# Nanobody mutations against a Colossusvirus elongation factor protein

The target is the translation elongation factor EFTs/EF1B dimerisation domain-containing protein from Colossusvirus.

Target sequence, possibly a single domain: MSVGRISTYTHSDKITPNKGAAVVKVTCQTDFAAKTDEFIAFADKVAKFSFASLVVAGDISGWKQVIESFPDLEEERQALSKTLKETVTVEDIVILTL

Starting nanobody, numbered sequentially like the target: QVQLVESGGGLVQPGGSLRLSCAASGSISSFRLMGWYRQAPGKQRELVAHILDDVIINYADSVKGRFTISRDNAKNTVYLQMNSLKPEDTAVYYCNEKAYYSGRRGRVRGTIYESWGQGTQVTVSS

Structure prediction before any mutation:
């Protein structure tokens, strides 16, 4: 069983609500780490920017493609892993669009 | 086919401000990423800022805190407010749009249409 967070981002614009969504699985080792504000904020940011990376790249095959579009996210993942003294991993990314 | 028209470039002293505009025409959007790139003489074109629809914003490190991107969806226009300008900001600034259209099954690779503006010169000099 994995420890971490499932984060979701629903993309709307002013004309069309709920026109896309991203769901991401971000893992670590302890429930305490997973409940920190820093971990939650990172996981939520991963959901949001994974959606954006679809528009940058046209396809999403995983974390490697997200960080090609947004390299700062990999720096943030590594910094968070160091701060928490745990391995923070982005495991799965699923995107749906209308 | 989308056409992008930039305006607002010019000559300004260090510490000054400029506001760039980019109006898009002929566009029917699904998901639209609009933004600004710049190219100084002898250098590669680099991202300055982009915005997905009016929600997701990203900036190059070199401009964070000084530049602000925004979008007026009613006018289909993106703006770049450039404050605290430095000589290093001297470049031709290009508007860019990537428009993403979903594949038939939603998880199948979609199609991206990319368009570039003609560019507008920004010169920061005493």
């Amino acid at each position: 069983m994995s420890v971490g967070r499932i984060s979701t981002y629903t993309h709307s614009d002013k004309i069309t609500p709920n026109k896309g969504a991203a769901v991401v699985k971000v893992t670590c080792q302890t429930d305490f780490a997973a409940k920190t504000d820093e971990f939650i904020a990172f996981a939520d940011k991963v959901a949001k920017f994974s959606f954006a990376s679809l528009v940058v790249a046209g396809d999403i095959s995983g974390w490697k493609q997200v960080i090609e579009s947004f390299p700062d996210l990999e720096e943030e993942r590594q910094a968070l892993s160091k701060t928490l003294k745990e391995t923070v991993t982005v495991e799965d990314i699923v995107i749906l669009t209308l | 086919q989308v056409q992008l028209v930039e305006s607002g470039g010019g000559l300004v002293q260090p510490g000054g401000s400029l506001r760039l505009s980019c109006a898009a025409s002929g566009s029917i959007s699904s998901f639209r990423l609009m933004g600004w790139y710049r190219q100084a003489p002898g250098k590669q074109r680099e991202l300055v800022a982009h915005i997905l629809d009016d929600v997701i914003i990203n900036y190059a490190d070199s401009v964070k805190g000084r530049f602000t991107i925004s979008r007026d969806n009613a006018k289909n226009t993106v703006y770049l407010q450039m404050n605290s300008l430095k000589p290093e900001d001297t470049a031709v600034y290009y508007c860019n749009e990537k428009a993403y259209y979903s594949g038939r099954r939603g998880r199948v690779r979609g199609t991206i249409y990319e368009s570039w503006g003609q560019g507008t010169q920004v010169t920061v000099s005493s």

All structures and binding effects here are computed, not measured.

## Round 1: Val55Met/Ile56Trp

In the binder's CDR2, Val55 rests against target His11, and Ile56 against target Tyr9, Lys48, Phe49 and Ala52. The predicted effect on affinity is strongly detrimental. No reliable bound arrangement emerges, perhaps because the larger side chains cannot fit where compact, branched ones sit. The starting design remains the current lead.

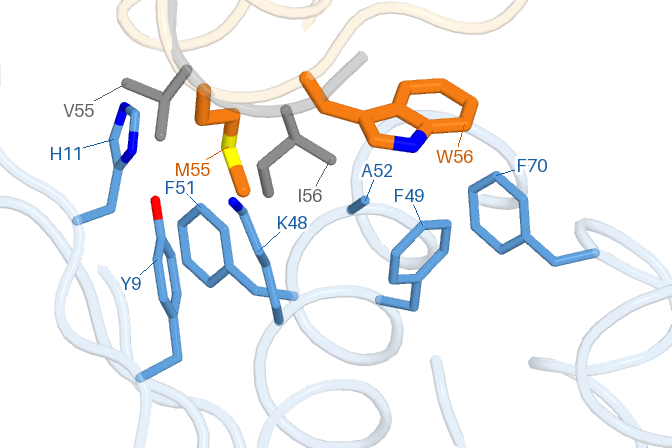
Val55Met/Ile56Trp near target Tyr9, His11, Lys48, Phe49 and Ala52, with old side chains gray, new ones orange and target residues blue. Dashes in these pictures mark polar contacts in a single prediction; a bond that most other predictions lack is treated as absent in the text.

## Round 2: His50Tyr/Arg109Ser

Binder His50 in CDR2 grazes target Val56 and Phe70, while Arg109 in CDR3 forms a salt bridge with target Asp59. Predicted binding deteriorates sharply, and the pair is dropped. The model cannot place this variant with confidence. Serine cannot keep the salt bridge and tyrosine needs more room, so either could be responsible.

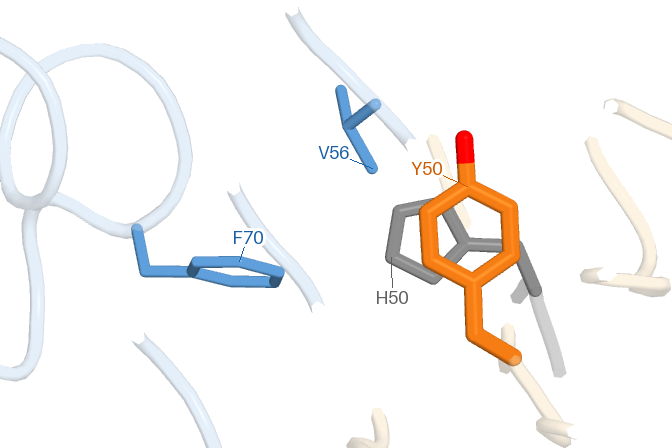
His50Tyr with target Val56 and Phe70.

## Round 3: Asn58Asp

Binder Asn58 in CDR2 lies against target Phe70. The mutation produces tighter predicted binding and becomes the current lead.

Asp58 sits against target Phe49 instead, and its neighbours rearrange. Binder Ile56 gives up target Tyr9 and trades its packing against Lys48 for a backbone hydrogen bond to it. Binder Ile57 gains target Phe49 and Ala52, while binder Leu52 loses Ala52. A carboxylate is no obvious partner for a phenyl ring, so the benefit probably comes from the way the loop settles against the target helix.

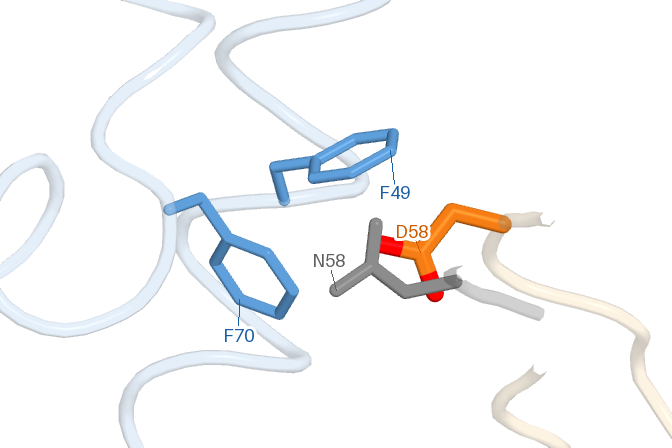
Asn58Asp with target Phe49 and Phe70.

## Round 4: Ser29Ala/Ile112Val

Binder Ser29 in CDR1 has no lasting target contact, and Ile112 in CDR3 leans on target Ala57 and Gly58. With both mutations, predicted affinity climbs, and both join the current lead.

Ala29 still has no steady partner, Val112 only skims target Leu54 through Gly58, and binder Ser102 loses its hydrogen bond to target Thr97. These contacts do not explain the gain, and neither mutation can be credited alone.

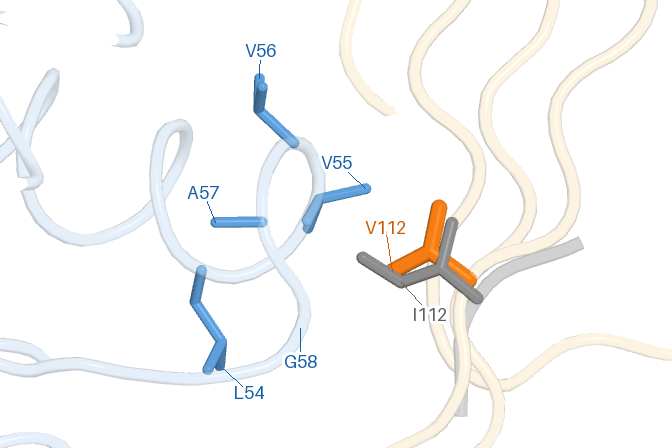
Ile112Val with target Leu54 through Gly58.

## Round 5: Leu52Ser/Lys98Trp

Binder Leu52 in CDR2 nestles against target His11, Phe51 and Val55, and Lys98 in CDR3 lies along target Val56. Predicted binding worsens greatly, so the lead stands. No trustworthy complex is found. Serine likely leaves a largely hydrophobic patch uncovered, though the rigid bulk of tryptophan may also interfere.

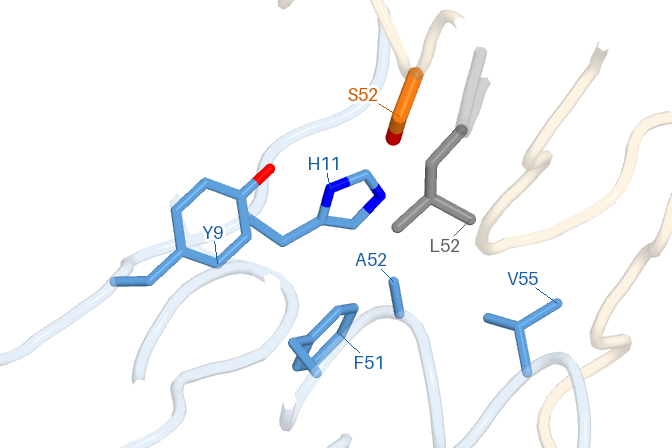
Leu52Ser with target Tyr9, His11, Phe51, Ala52 and Val55.

## Round 6: Leu33Gln/Asp53Trp

Binder Leu33 in CDR1 touches target Val55. Asp53 in CDR2 hydrogen-bonds to target His11 and forms a salt bridge with Lys19, despite sitting near the like-charged Asp13. The expected effect on affinity is severely detrimental, and neither mutation is kept.

The binding mode becomes uncertain. Plausibly both swaps are mismatched, with a polar amide facing valine and a large neutral ring replacing the partner of a lysine.

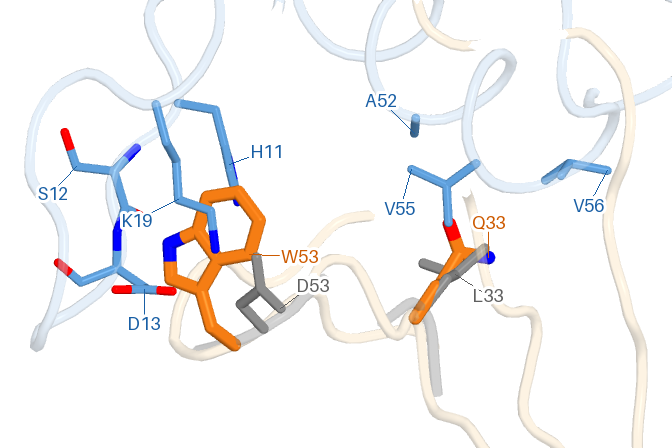
Leu33Gln/Asp53Trp laid onto the earlier design's pose, with target His11, Asp13, Lys19, Val55 and Val56.

## Round 7: Phe31Pro/Asp53Asn

Binder Phe31 in CDR1 spans target His11, Lys19, Phe51, Val55 and Thr97, and Asp53 again starts out paired with target His11 and Lys19. Modelled binding deteriorates drastically, leaving the lead unchanged.

No convincing placement results. Asparagine keeps the shape of aspartate but not its charge, which may matter beside the lysine. However, proline removes a well-connected ring and constrains the backbone, which could be enough by itself.

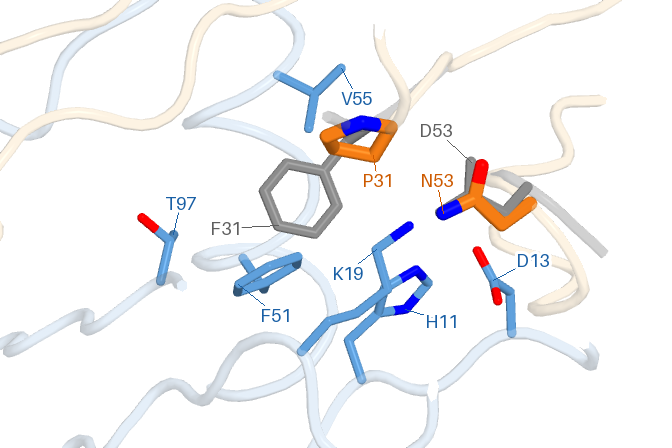
Phe31Pro/Asp53Asn laid onto the earlier design's pose, with target His11, Asp13, Lys19, Phe51, Val55 and Thr97.

## Round 8: Arg107Ile

Binder Arg107 in CDR3 makes no persistent contact with the target. The mutation leaves predicted binding essentially unaltered and is not carried forward. Isoleucine finds no partner either, which probably explains why a large change in chemistry matters so little.

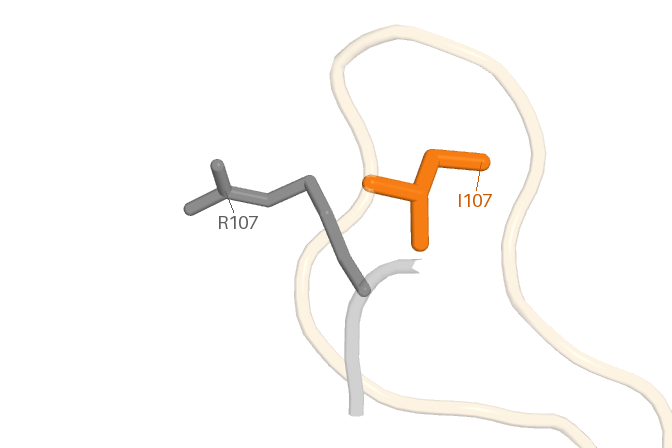
Arg107Ile with the old binder laid onto the new pose and no target residue close enough to draw.

## Round 9: Leu33Gln/Arg109Ile

Binder Leu33 meets target Val55, and Arg109 pairs with target Asp59. With these mutations, computed affinity slips a long way, and the lead stays.

Gln33 shifts to target Val56, while Ile109 only brushes target Gly58 and Asp59, with no salt bridge. Binder Ile56 also loses its backbone hydrogen bond to target Lys48. Both mutations have a plausible cost, and Leu33Gln has now appeared in two poorly rated pairs without being isolated.

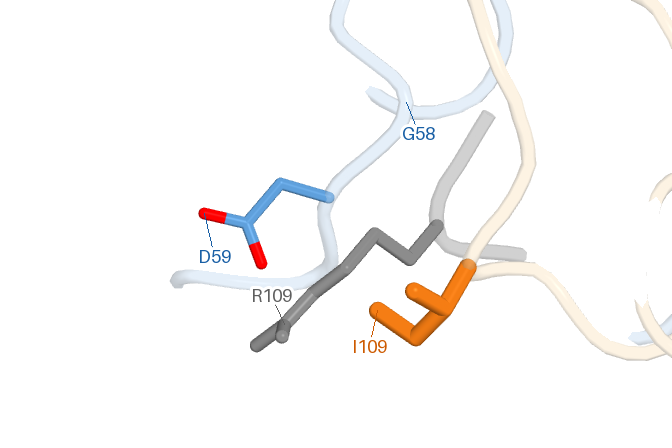
Arg109Ile with target Gly58 and Asp59.

## Round 10: Asp58Tyr/Arg107Thr

Binder Asp58 sits against target Phe49, while Arg107 has no stable contact. Predicted binding worsens markedly, and the pair is discarded.

Tyr58 reaches target Phe49 and Phe70 and hydrogen-bonds to Asp72, but binder Ile56 loses its bond to target Lys48, and binder Leu33 leaves target Val55. Thr107 stays unengaged. Since position 107 tolerates isoleucine, tyrosine is the likelier cause.

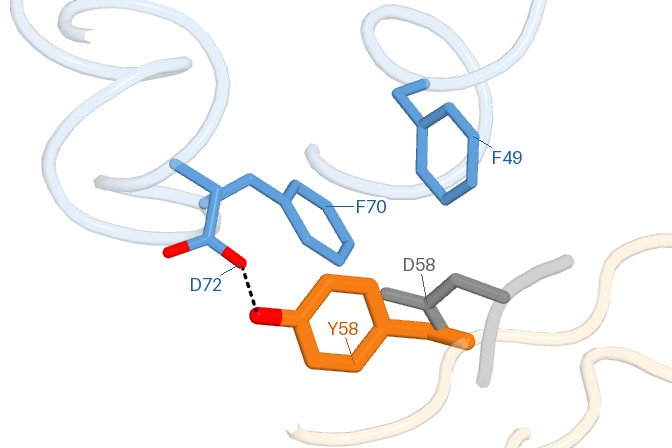
Asp58Tyr with target Phe49, Phe70 and Asp72.

## Round 11: Lys98Met/Gly110Leu

In CDR3, binder Lys98 touches target Val56, and Gly110 makes a backbone-to-backbone hydrogen bond with target Gly58. The modelled effect on affinity is heavily detrimental, so the lead is retained.

Met98 preserves the valine contact, but Leu110 loses the hydrogen bond, and binder Val108 leaves target Ile95. The loop may need glycine's flexibility to approach this closely, although losing the lysine's charge could also contribute.

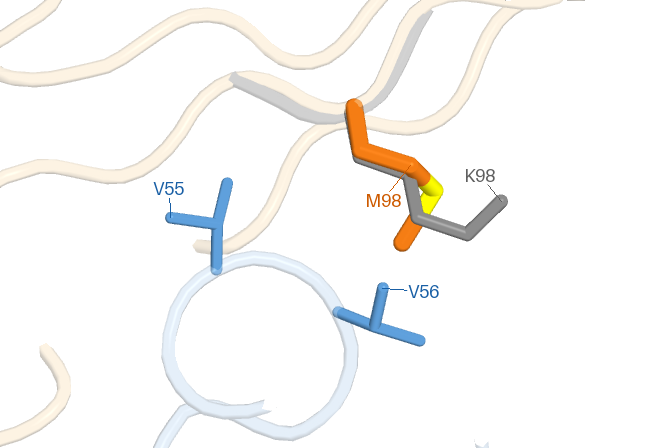
Lys98Met with target Val55 and Val56.

## Round 12: Asp58Tyr

This time binder Asp58, next to target Phe49, changes alone. Predicted binding deteriorates steeply, and aspartate stays.

Tyr58 again engages target Phe49, Phe70 and Asp72, and binder Ile56 again swaps its hydrogen bond to target Lys48 for packing against Tyr9 and Lys48, as in the starting design. Tyrosine is therefore sufficient for a loss like that of round 10. It seems to buy attractive local contacts by undoing the loop arrangement that came with aspartate.

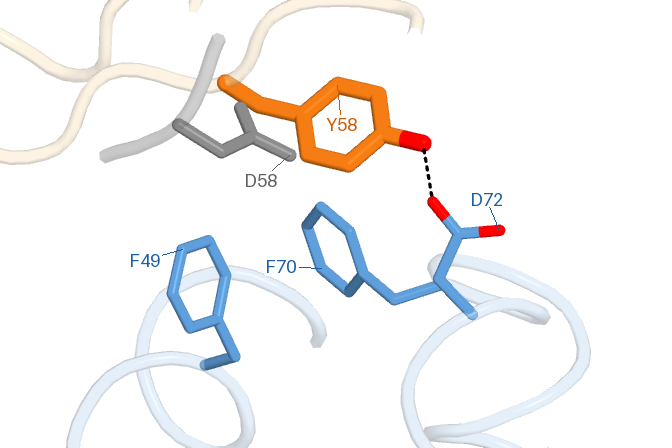
Asp58Tyr alone, with target Phe49, Phe70 and Asp72.

## Round 13: Asp54Met/Tyr100Thr

Binder Asp54 in CDR2 lies against target Lys14, and Tyr100 in CDR3 covers target Leu54, Val55 and Gly58. The pair produces much weaker predicted binding and is set aside.

Met54 has no steady contact, Thr100 hardly reaches target Val55 and Val56, and binder Arg109 loses its salt bridge to target Asp59. Threonine is probably too small to cover the helix end, while methionine removes a negative charge beside a lysine.

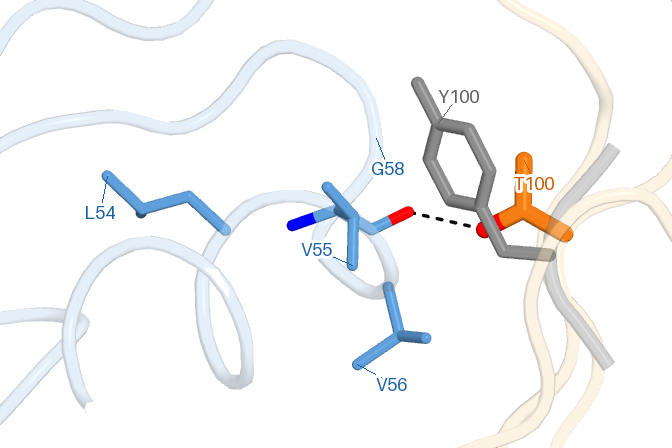
Tyr100Thr with target Leu54, Val55, Val56 and Gly58.

## Round 14: Asp58Phe/Arg109Trp

Binder Asp58 adjoins target Phe49, and Arg109 bridges to target Asp59. With both made aromatic, expected affinity falls substantially, and the lead is unchanged.

Phe58 contacts target Phe70, and Trp109 spreads across target Leu54, Asp59 and Ile95. The salt bridge and the bond from binder Ile56 to target Lys48 both disappear. CDR2 responds much as it does to tyrosine, suggesting that rings at position 58 are a poor fit, though tryptophan's share is unknown.

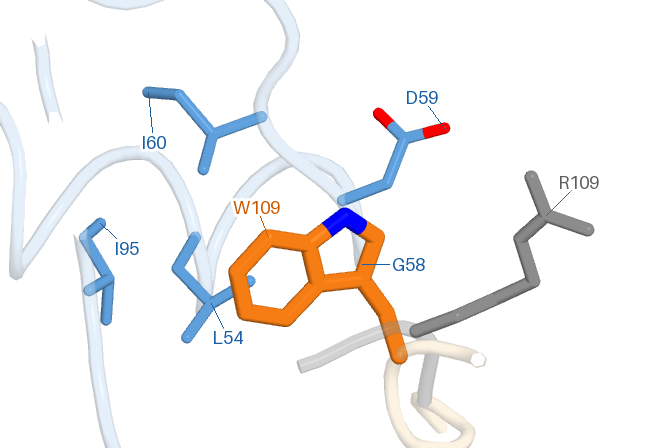
Arg109Trp with target Leu54, Gly58, Asp59, Ile60 and Ile95.

## Round 15: Phe31Tyr/Val108Gly

Binder Phe31 sits among target His11, Lys19, Phe51, Val55 and Thr97, while Val108 in CDR3 touches target Leu54 and Ile95. Predicted binding improves, and this variant becomes the current lead.

Tyr31 keeps the ring's contacts and adds hydrogen bonds to the backbone of target Lys19 and Leu98. Gly108 makes only glancing contact, but binder Gly106 gains a backbone-to-backbone hydrogen bond with target Thr97. The hydroxyl may anchor the ring while glycine lets CDR3 approach the target strand; the two contributions cannot be separated.

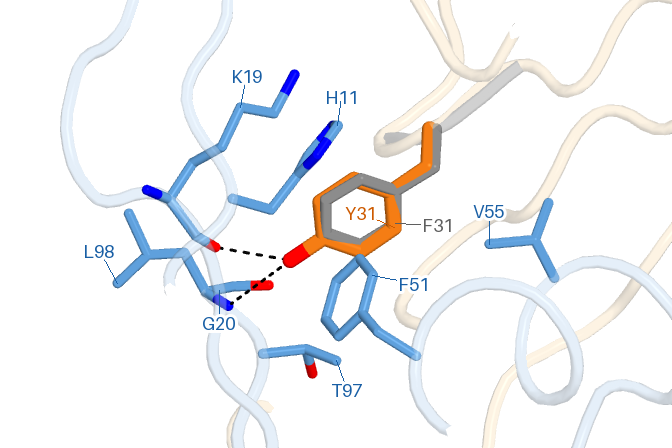
Phe31Tyr with target His11, Lys19, Gly20, Phe51, Val55, Thr97 and Leu98.

## Round 16: Ser30Val/Ser102Tyr

The backbone of binder Ser30 in CDR1 hydrogen-bonds to target Lys19, and Ser102 in CDR3 bonds to the backbone of target Leu98. The computed effect on affinity is highly detrimental, and both serines stay.

Both bonds survive, and Tyr102 adds packing against target Leu98. However, binder Tyr31 loses its own bond to that residue, and binder Asp54 and Ile57 lose target Lys14 and Phe70, respectively. The added bulk may nudge the binder out of position.

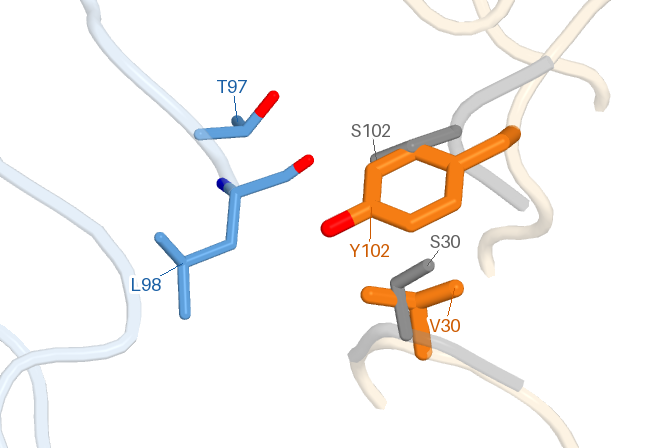
Ser30Val/Ser102Tyr with target Thr97 and Leu98.

## Round 17: Tyr31Arg/Asp58Glu

Binder Tyr31 occupies its site between target His11, Lys19, Phe51, Val55, Thr97 and Leu98, and Asp58 touches target Phe49. Predicted binding deteriorates badly, so the lead is kept.

Arg31 loses target His11 and Leu98 and puts positive charge beside Lys19. Glu58 keeps target Phe49, but its longer side chain brings negative charge near Asp72. Repulsion at either site could account for the result.

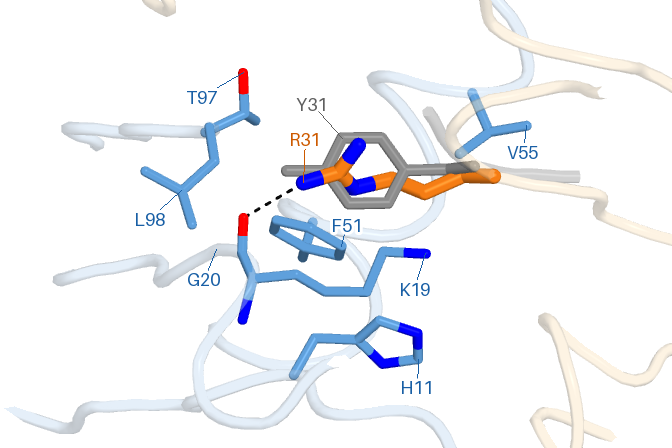
Tyr31Arg with target His11, Lys19, Gly20, Phe51, Val55, Thr97 and Leu98.

## Round 18: Val112Trp

Binder Val112 lightly touches target Leu54 through Gly58. The mutation produces weaker predicted binding and is not adopted.

Trp112 hydrogen-bonds to the backbone of target Val55 and presses against Gly58, but binder Gly110 loses its backbone bond to that same glycine. The indole probably crowds this part of CDR3, costing more than it adds.

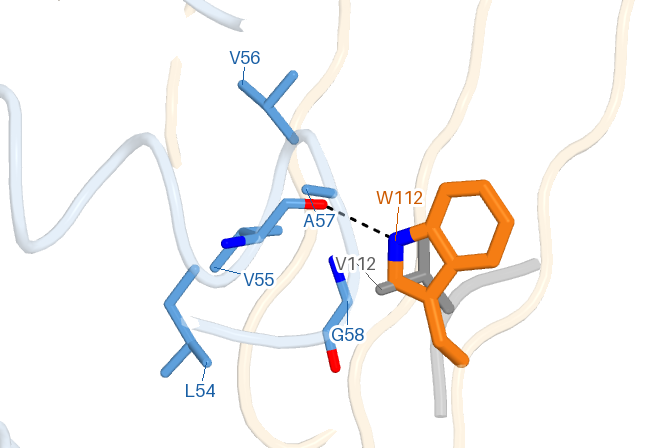
Val112Trp with target Leu54 through Gly58.

## Round 19: Leu33Thr/Asp54Glu

Binder Leu33 contacts target Val55, and Asp54 rests against target Asp13 and Lys14. With this pair, modelled affinity slips considerably, and neither mutation is kept.

Thr33 still reaches the valine, while Glu54 only grazes the target loop. Reduced hydrophobic cover or an overlong acid could be at fault, but such modest contact changes do not fully explain so large a drop.

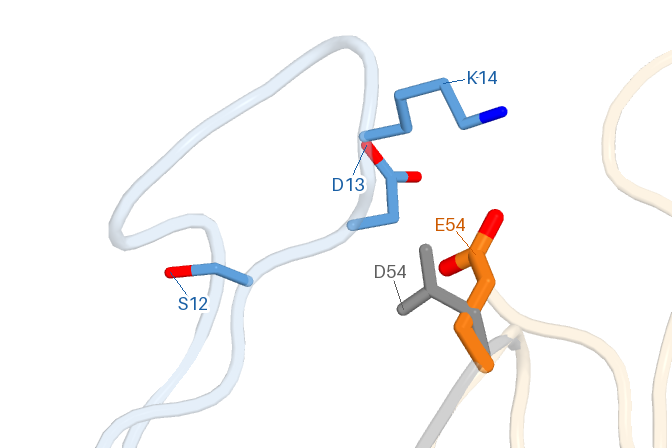
Asp54Glu with target Ser12, Asp13 and Lys14.

## The best design

The best design is the round 15 variant, carrying Ser29Ala/Phe31Tyr/Asn58Asp/Val108Gly/Ile112Val. It is predicted to bind far better than the starting nanobody, with a confidently modelled interface.

Final sequence: QVQLVESGGGLVQPGGSLRLSCAASGSIASYRLMGWYRQAPGKQRELVAHILDDVIIDYADSVKGRFTISRDNAKNTVYLQMNSLKPEDTAVYYCNEKAYYSGRRGRGRGTVYESWGQGTQVTVSS

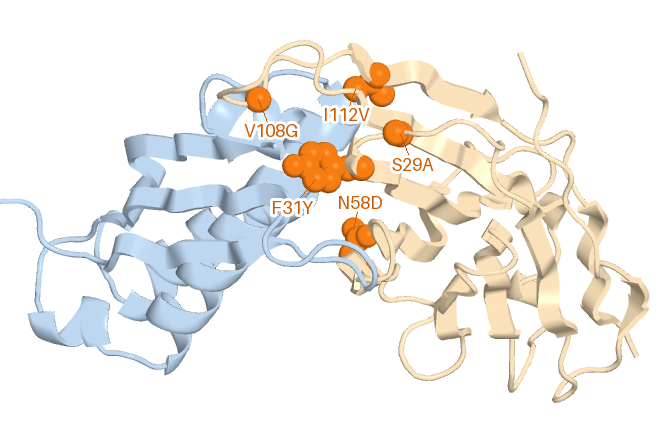
The whole final complex, with the target pale blue, the binder pale orange and side chains that differ from the start as orange spheres.

## What this target wants from a binder

The predictions favor hydrophobic cover for the target helix around Phe51, Leu54 and Val55, supplied by binder Leu33, Leu52 and Tyr100. At binder position 31 they favor an aromatic ring, with tyrosine also able to bond to the target backbone. Short acids at binder positions 53 and 54 suit target His11, Lys19 and Lys14. Most of these preferences rest on paired mutations, so individual contributions remain uncertain.

The most direct evidence concerns binder position 58, where aspartate is favored over asparagine and tyrosine, apparently because it helps binder Ile56 and Ile57 settle against target Lys48, Phe49 and Ala52. In CDR3, the favored design has small residues at 102, 106, 108, 110 and 112, with backbone hydrogen bonds to target Thr97 and Gly58. Binder Lys98 lies along target Val56, and Arg109 is worth retaining, although its salt bridge is not a steady feature of the final model. Position 107 appears tolerant.

The predictions argue against bulky rings at binder positions 58 and 112 and, less directly, against positive charge beside target Lys19 or a longer acid near target Asp72. Above all, they disfavor a new side-chain contact that costs a neighbouring residue its backbone hydrogen bond.